# Antibody replacements at the surface of EphG

An arginine on a loop of the epoxide hydrolase EphG, from Mycobacteriaceae, is the landmark of this site. The antibody Fv meets it with a salt bridge, backbone hydrogen bonds and nonpolar packing.

Target sequence: MTYSTLELAALTPAQTVTRFLEAAQNGDTDFAESVLDENLVYQNVGLPTIHGRRAALKVFEPLKRPGFGFEVQIHRTTTNGNTVMNERHDAIVLGPLRLQFWVCGVFEVSDRGTITLWRDYFDMFDMFKATLRGLIAIPLPALRPSF

Starting Fv: VH: EVQLVESGGGLVQPGGSLRLSCAASGFTLSKDVMNWVRQAPGKGLEWVGEIDEHNSKLTTHYAESVKGRFTISRDDSKNSLYLQMNSLKTEDTAVYYCAREKVEQKSDDDTQLPSNPWGQGTTVTVSS VL: DIVMTQTPLSLSVTPGQPASISCKSSQSVLSELGVTFLNWVLQKPGQSPQRLIYEGSRRDSGVPDRFSGSGSGTDFTLKISRVEAEDVGVYYCMQYYNGRTFGQGTKLEIK

Here is the predicted structure of the unmutated complex.
């Protein structure tokens, strides 16, 4: 672990969440492991809840392959105390397949600067459309979504 | 009221050992970064070492002048911090303070009142 | 070890006048996340030290707003906009980027 408790707690809750999403996009696993709480509750609404930092990180492990990745474009962020909410686009990149969709996230950040809740809301019909566009764009690159 | 009370100081000959204690009240010391700091007679402040726990991982760090000779530990059930000093030298003569570095997100309303987060110190004299 | 150098080592100020203390580190104390690992500590006569400023510029609770910290990676300044009699003591800067190192101290006196 390369980050101290004092460094992590010095970030505001909004900075913590934004830096985490940037770390996930940039492949900074050291920061991601430091800032995710050991008892993280990770939720993609409509799917089963994932408990614990280790289990959550396993979900992202396949995206470490060459040509795979996670990208994020944050449109706005707001806070209420230690609760952070953002509106964003996420993109899951699987080689030629790019799945780009709307997300609204709710996060909770502890007093020690760790994320204890990560809950993403996304619409299943939007996800269906994003999947179709991603698949069609494989043979037709001009249709590939971008930020 | 936040208080830190050091104890265990005394006179010891070079090469000897001594164990300092720091009892904390008014806060849970395991939630913060805790330090030992010393001040030789007529001199400035010198950091001795720290102890911190992050995501259930306990870490300690020491100044080069004391590394290998001093050990910081804590007993959470007694809310107490310890400094074990071995192979003492005359240059270790000082007043030893325990000091709190409060860990707090900016939105925390539990601000530390204007009470000293450092103890009053305990005197260690290393002399033959 | 990161060396912290304070100037001046002694400062005599007329009450109500400003005071400024400089602190220079031998290497940057700016963290990878952009956090400045610098504290200012005051030790009043006959008392234990107390923290005034953390993260380079953030006042601790209960510290008057006449105290301010500023600076960049290696050069830091503590300013007191209007010195009062109760401000007498020795001021230390301290880095906490890698271990912790205090400056030599600056003794503030009332003229």
């Amino acid at each position: 672990m390369t980050y101290s408790t004092l460094e992590l707690a010095a970030l505001t809750p909004a900075q913590t969440v934004t830096r985490f999403l940037e770390a996930a996009q940039n492949g900074d696993t050291d920061f991601a492991e430091s800032v995710l709480d050991e008892n993280l509750v990770y939720q993609n609404v409509g799917l089963p809840t994932i408990h614990g930092r280790r289990a959550a990180l396993k979900v992202f492990e396949p995206l470490k392959r060459p040509g795979f990745g996670f990208e994020v474009q944050i449109h706005r962020t707001t806070t209420n105390g230690n609760t952070v909410m953002n509106e964003r686009h996420d993109a899951i990149v699987l080689g030629p397949l790019r799945l780009q969709f709307w997300v609204c996230g709710v996060f909770e950040v502890s007093d020690r600067g760790t994320i204890t809740l990560w809950r993403d809301y996304f619409d299943m019909f939007d996800m269906f459309k994003a999947t179709l566009r991603g698949l069609i764009a494989i043979p037709l690159p001009a249709l590939r979504p971008s930020f | 009221e936040v208080q830190l009370v050091e104890s265990g100081g005394g006179l010891v000959q070079p090469g000897g050992s001594l164990r300092l204690s720091c009892a904390a009240s008014g806060f849970t010391l395991s939630k913060d970064v805790m330090n030992w700091v010393r001040q030789a007679p007529g001199k400035g402040l010198e950091w001795v070492g720290e102890i911190d726990e992050h995501n259930s991982k306990l870490t300690t760090h020491y100044a080069e002048s004391v590394k290998g000779r001093f050990t910081i530990s804590r007993d959470d059930s007694k809310n107490s911090l310890y400094l074990q000093m071995n192979s003492l030298k005359t240059e270790d003569t000082a007043v030893y303070y325990c000091a709190r570095e409060k860990v707090e997100q900016k939105s925390d309303d539990d601000t530390q009142l204007p009470s000293n987060p450092w103890g009053q110190g305990t005197t260690v004299t290393v002399s033959s | 070890d990161i060396v912290m150098t304070q100037t001046p080592l002694s400062l005599s100020v007329t009450p109500g006048q400003p005071a400024s203390i400089s602190c220079k580190s031998s290497q940057s104390v700016l963290s990878e996340l952009g956090v400045t690992f610098l504290n200012w500590v005051l030790q009043k006569p006959g008392q234990s030290p107390q923290r005034l400023i953390y993260e380079g510029s953030r006042r601790d609770s209960g510290v008057p707003d006449r105290f301010s910290g500023s600076g960049s990676g290696t050069d830091f300044t503590l300013k007191i906009s209007r010195v009062e009699a109760e401000d007498v003591g020795v001021y230390y800067c301290m880095q906490y980027y890698n271990g912790r190192t205090f400056g030599q101290g600056t003794k503030l006196e009332i003229k």

All structures and outcomes here are computed, and none has been checked by experiment. HC and LC mark the antibody's heavy and light chains, each numbered sequentially.

That arginine, target Arg112, pairs with HC Asp52 and lies against HC Val103. Nearby, a target helix presents Leu6 to HC Val33 and LC Tyr96, and Glu7 to CDR-L1. This Fv is the initial working design.

## Threonine in place of HC Ser107

Threonine in place of HC Ser107 is predicted to be tolerated. The CDR-H3 serine has no lasting contact, and threonine only grazes target Asn82. HC Lys106 picks up target Leu11, but the working design stays as it is.

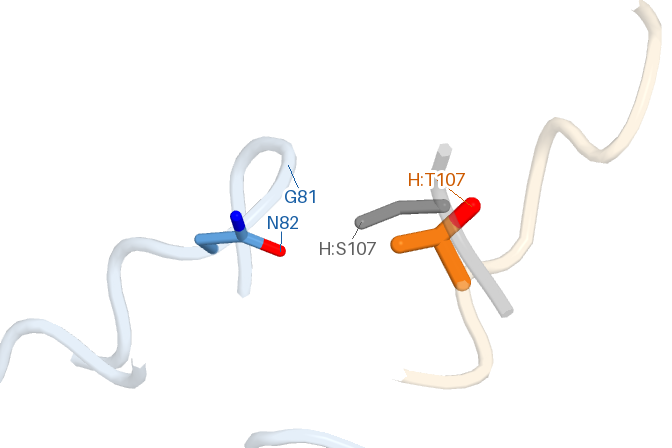
Threonine (orange) in place of HC Ser107 (gray), with target Gly81 and Asn82 (blue). The close-ups each come from a single predicted structure, whose polar contacts are dashed; the text follows the consensus of the predictions, so the two can differ.

## Aspartate in place of LC Gly34

With aspartate in place of LC Gly34, predicted binding is essentially unchanged. This CDR-L1 position, previously without a stable partner, forms a salt bridge to target Arg19. The cost of stripping water from the charges may offset their attraction.

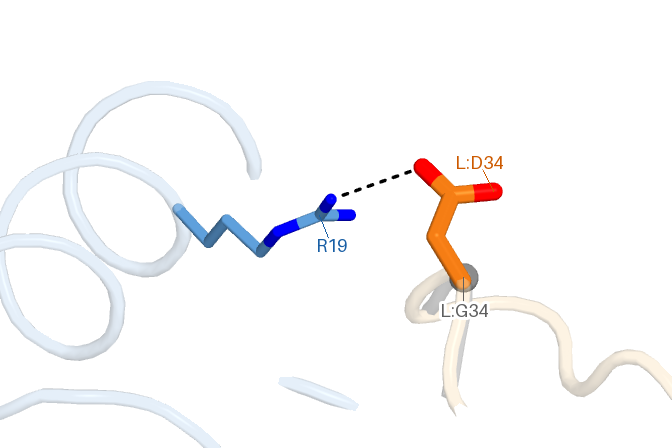
Aspartate in place of LC Gly34, with target Arg19.

## Arginine in place of HC Asn55

Arginine in place of HC Asn55 leaves the modelled interaction about level. The CDR-H2 asparagine hydrogen-bonds to the backbone of target Leu36 and Glu38, whereas arginine rests on target Glu33 and bonds to Ser34. These contacts may compensate for HC His54 losing its hydrogen bonds and LC Val35 leaving target Glu7.

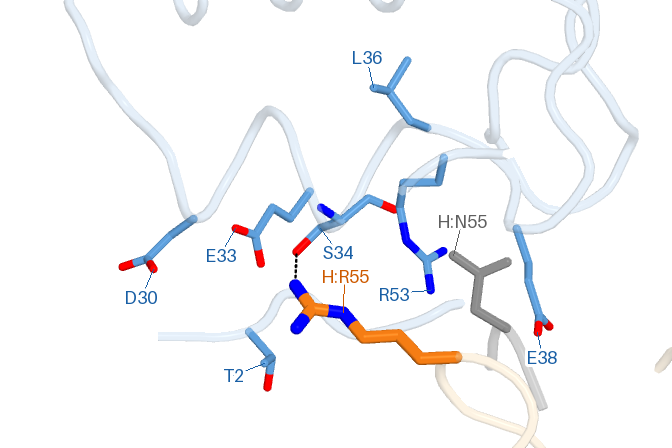
Arginine in place of HC Asn55, with target Glu33, Ser34, Leu36 and Glu38.

## Glycine in place of HC Asp52

Glycine in place of HC Asp52 is predicted to diminish binding. The CDR-H2 aspartate hydrogen-bonds to target Thr5 as well as pairing with Arg112. Glycine has no side chain for either job, and the variant cannot be placed reliably, which suggests that the carboxylate is an anchor.

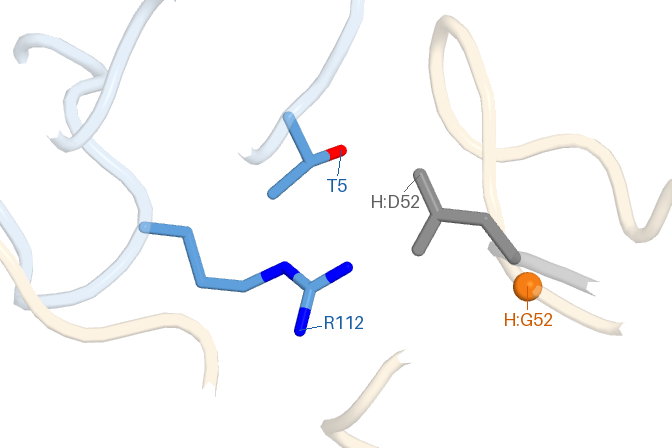
Glycine in place of HC Asp52, with target Thr5 and Arg112.

## Tyrosine in place of HC Glu53

Tyrosine in place of HC Glu53 makes little difference to predicted binding. This position holds target Arg112 through its backbone, so the bond survives a new side chain. HC His54 shifts toward target Tyr3 and Ser4, while HC Asn55 gives up its bonds to the target backbone.

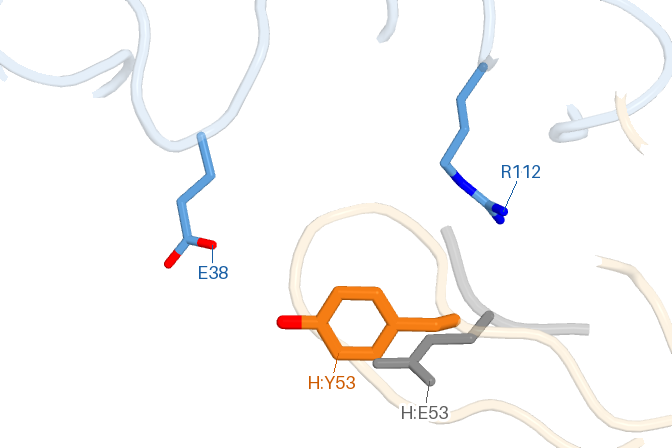
Tyrosine in place of HC Glu53, with target Glu38 and Arg112.

## Valine in place of LC Glu32

With valine in place of LC Glu32, the modelled interaction holds steady. Glutamate only skims target Tyr3, Glu7 and Arg19, while valine settles against Tyr3, a nonpolar contact perhaps too small to matter.

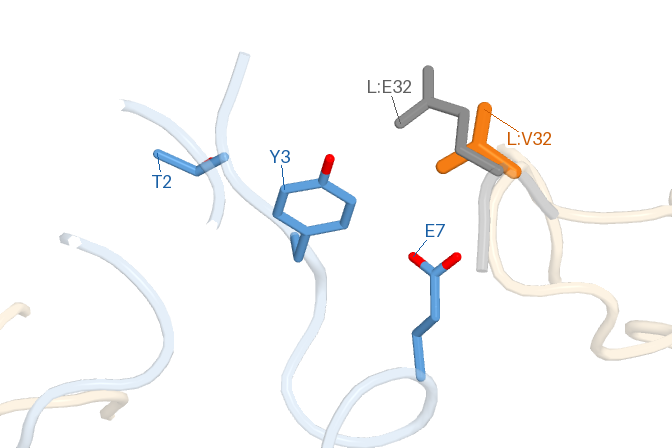
Valine in place of LC Glu32, with target Thr2, Tyr3 and Glu7.

## Glutamine in place of HC Lys106, tyrosine in place of LC Leu33

With glutamine in place of HC Lys106 and tyrosine in place of LC Leu33, predicted binding is weaker. Glutamine preserves the contact with target Thr12. Tyrosine still meets target Tyr3, Arg19 and Phe31 and adds Leu11, but lacks leucine's backbone bonds to Glu7 and Arg19. LC Ser31 and Val35 also lose target Glu7. The larger ring may displace CDR-L1, though neither replacement is tested alone.

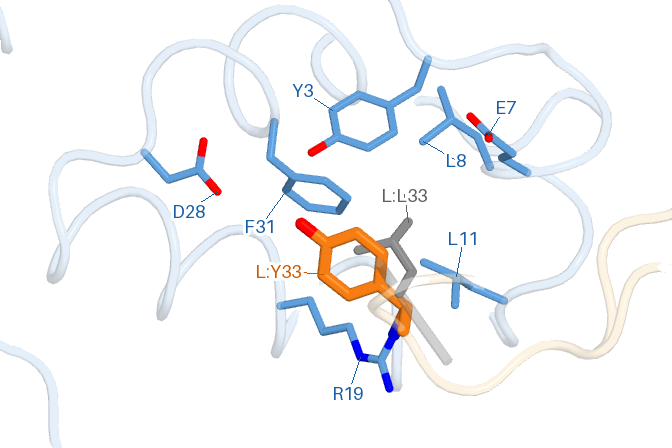
Tyrosine in place of LC Leu33, with target Tyr3, Glu7, Leu11, Arg19 and Phe31.

## Histidine in place of HC Asn55, leucine in place of LC Glu55

Combining histidine in place of HC Asn55 with leucine in place of LC Glu55 is predicted to be tolerated. Histidine trades the backbone of target Leu36 and Glu38 for that of Glu33 and Ser34, and also bonds to Arg53. In CDR-L2, leucine covers target Ala10 as glutamate does, so that contact seems not to need a charge.

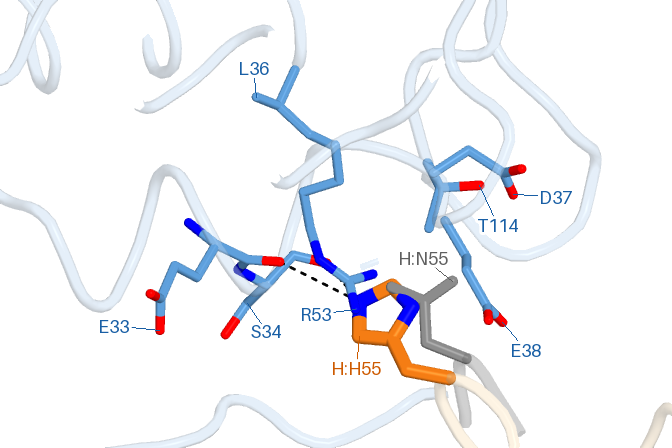
Histidine in place of HC Asn55, with target Glu33, Ser34, Leu36, Glu38 and Arg53.

## Tryptophan in place of HC Lys102

Tryptophan in place of HC Lys102 leaves predicted binding much the same. Either side chain merely brushes target Leu6, so the ring apparently finds nothing to fill. Elsewhere, gains include a bond from LC Glu32 to target Tyr3, while HC Val103 loses target Arg112.

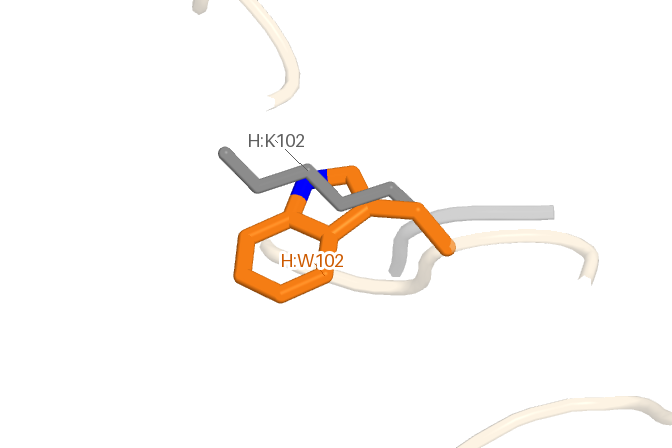
Tryptophan in place of HC Lys102, with no target residue near enough to show.

## Glutamate in place of HC Asp108, leucine in place of LC Arg100

With glutamate in place of HC Asp108 and leucine in place of LC Arg100, the modelled interaction gets weaker. Unlike the unengaged aspartate, the longer glutamate bonds to target Thr12 and the Ala14 backbone and lies against Pro13 and Thr79. In CDR-L3, leucine loses only a faint touch on target Leu6. These contacts do not explain the decline.

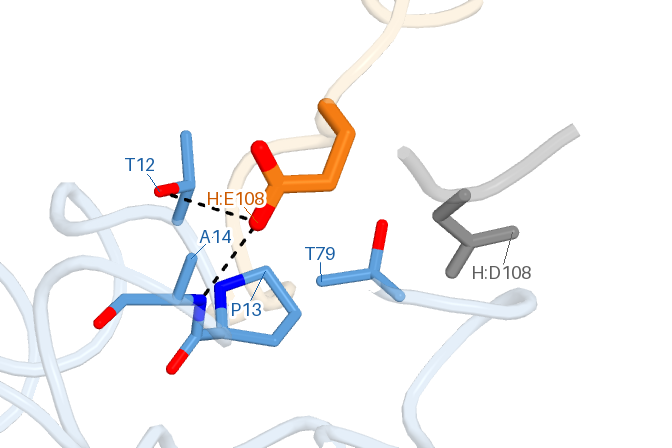
Glutamate in place of HC Asp108, with target Thr12, Pro13, Ala14 and Thr79, the old binder overlaid on the new pose.

## Arginine in place of HC Ser56 and LC Leu33

Arginine in place of both HC Ser56 and LC Leu33 is predicted to be severely damaging. No dependable pose emerges, so only the old contacts offer clues. Serine bonds to target Glu38, and leucine nestles among target Tyr3, Glu7, Arg19 and Phe31. A long cation beside Arg19 plausibly fits badly, but either replacement could be responsible.

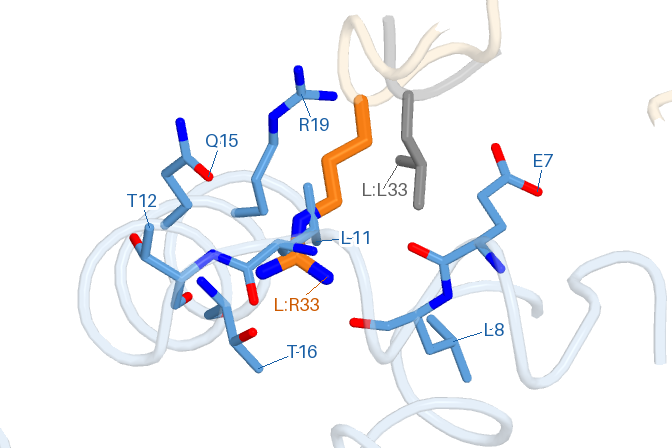
Arginine in place of LC Leu33, overlaid on the earlier pose, with target Glu7, Leu11 and Arg19.

## Asparagine in place of HC Ser107, lysine in place of LC Arg100

Asparagine in place of HC Ser107, together with lysine in place of LC Arg100, is predicted to be neutral. Asparagine just reaches target Pro13, Gly81 and Asn82, and lysine drops the marginal contact with target Leu6. HC Gln105 loses its backbone bond to target Asp111 without evident net cost.

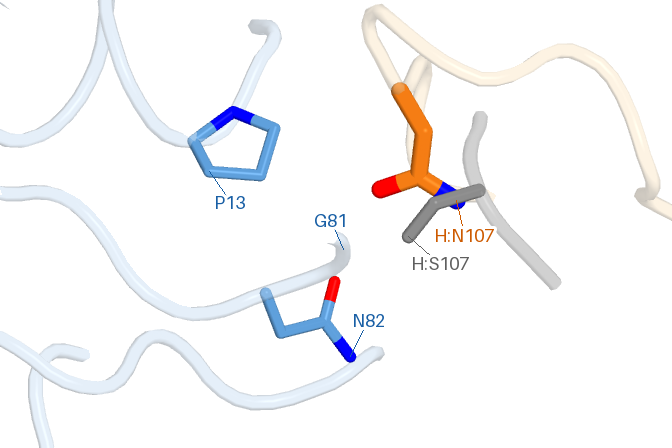
Asparagine in place of HC Ser107, with target Pro13, Gly81 and Asn82.

## Lysine in place of HC Asn55, tryptophan in place of HC Val103

Pairing lysine in place of HC Asn55 with tryptophan in place of HC Val103 is predicted to diminish binding. The variant's placement is uncertain. Asparagine's bonds to the target backbone appear dispensable in other variants, so suspicion falls on the bulky tryptophan, which may not fit where valine meets target Thr5 and Arg112. No variant isolates it, however.

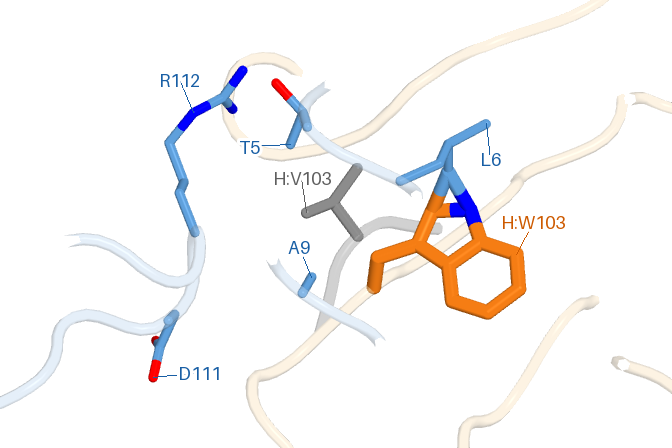
Tryptophan in place of HC Val103, with target Thr5, Leu6, Ala9, Asp111 and Arg112.

## Proline in place of HC Gln112

Proline in place of HC Gln112 is predicted to boost binding. Neither residue holds a contact with the target. Elsewhere, HC Glu101 gains target Leu6, HC His54 loses its bond to target Thr5, and LC Val35 leaves target Glu7. Proline restricts the backbone and may favorably shape CDR-H3, though the contacts do not establish this. It enters the working design.

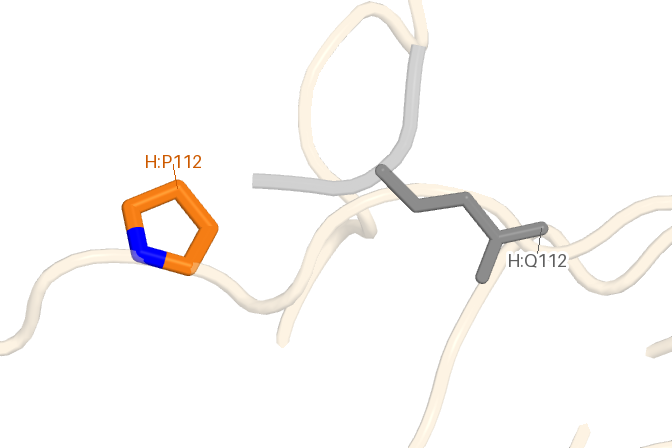
Proline in place of HC Gln112, the old binder overlaid on the new pose, with no target residue near enough to show.

## Leucine in place of LC Phe37

With leucine in place of LC Phe37, the modelled interaction gets stronger. Both side chains lie against target Glu7, and LC Leu33 now also reaches target Leu8. The smaller residue may let CDR-L1 seat more comfortably on the helix. The working design keeps it alongside the proline.

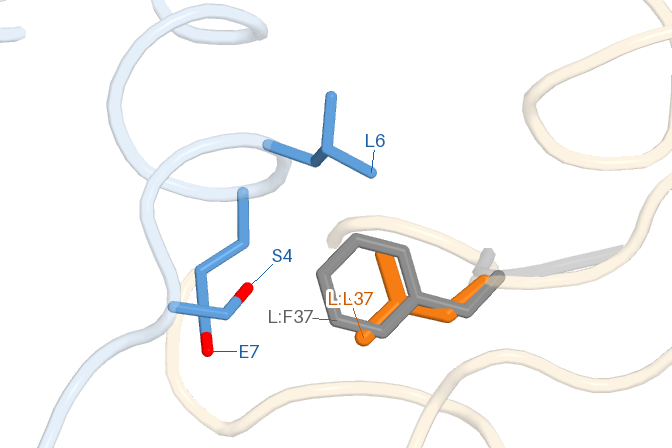
Leucine in place of LC Phe37, with target Ser4, Leu6 and Glu7.

## Arginine in place of HC Glu104 and HC Lys106

Arginine in place of both HC Glu104 and HC Lys106 is predicted to be advantageous, and both are retained. HC Arg104, like the glutamate, only grazes target Ala9 and Asp111. HC Arg106 keeps what lysine has in the working design: a backbone bond to target Ala9 and packing against Ala10 and Thr12. LC Leu33 loses target Leu8. The contacts leave the gain unexplained, although added positive charge near target Asp111 might help.

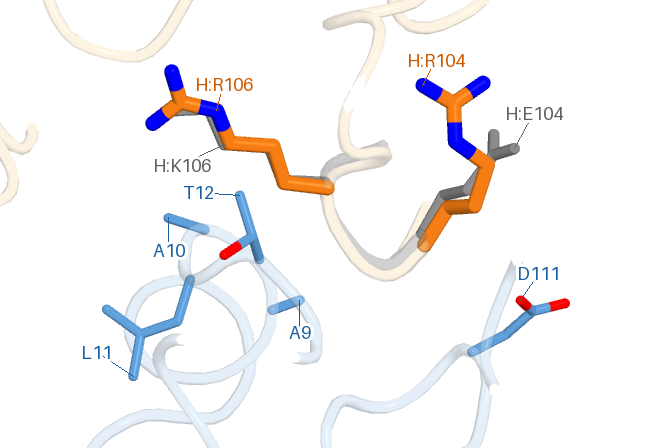
Arginine in place of HC Glu104 and HC Lys106, with target Ala9, Ala10, Thr12 and Asp111.

## The resulting design and what EphG favors

The best design overall carries HC Arg104, Arg106 and Pro112 with LC Leu37. Its interface is confidently modelled, and predicted binding is far stronger than at the start.

Final Fv: VH: EVQLVESGGGLVQPGGSLRLSCAASGFTLSKDVMNWVRQAPGKGLEWVGEIDEHNSKLTTHYAESVKGRFTISRDDSKNSLYLQMNSLKTEDTAVYYCAREKVRQRSDDDTPLPSNPWGQGTTVTVSS VL: DIVMTQTPLSLSVTPGQPASISCKSSQSVLSELGVTLLNWVLQKPGQSPQRLIYEGSRRDSGVPDRFSGSGSGTDFTLKISRVEAEDVGVYYCMQYYNGRTFGQGTKLEIK

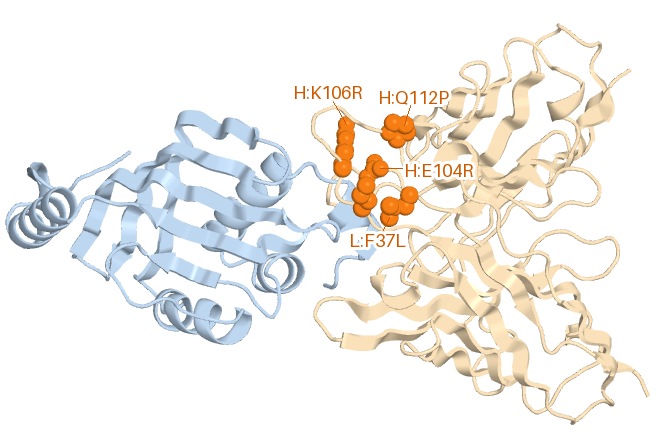
The final complex, with the target pale blue, the binder pale orange and side chains that differ from the start as orange spheres.

The predictions favor a carboxylate at HC 52 for target Arg112 and Thr5, with a compact nonpolar residue at HC 103. HC Val33 and LC Tyr96 cover target Leu6, while the small hydroxyl side chains of HC Ser56 and LC Ser31 bond to target Glu38 and Glu7 respectively. HC Gln105 adds polar contacts to the target backbone and Thr16. Leucine suits LC 33 and 37, and CDR-H3 does best with proline at HC 112 and arginines together at HC 104 and 106.

HC 53, 55, 102 and 107 accept other side chains, and extra contacts alone do not ensure stronger predicted binding. The predictions argue against removing the HC Asp52 side chain. More tentatively, since the evidence comes from paired replacements, they disfavor bulk at HC 103, tyrosine or arginine at LC 33, arginine at HC 56, and glutamate at HC 108 combined with leucine at LC 100.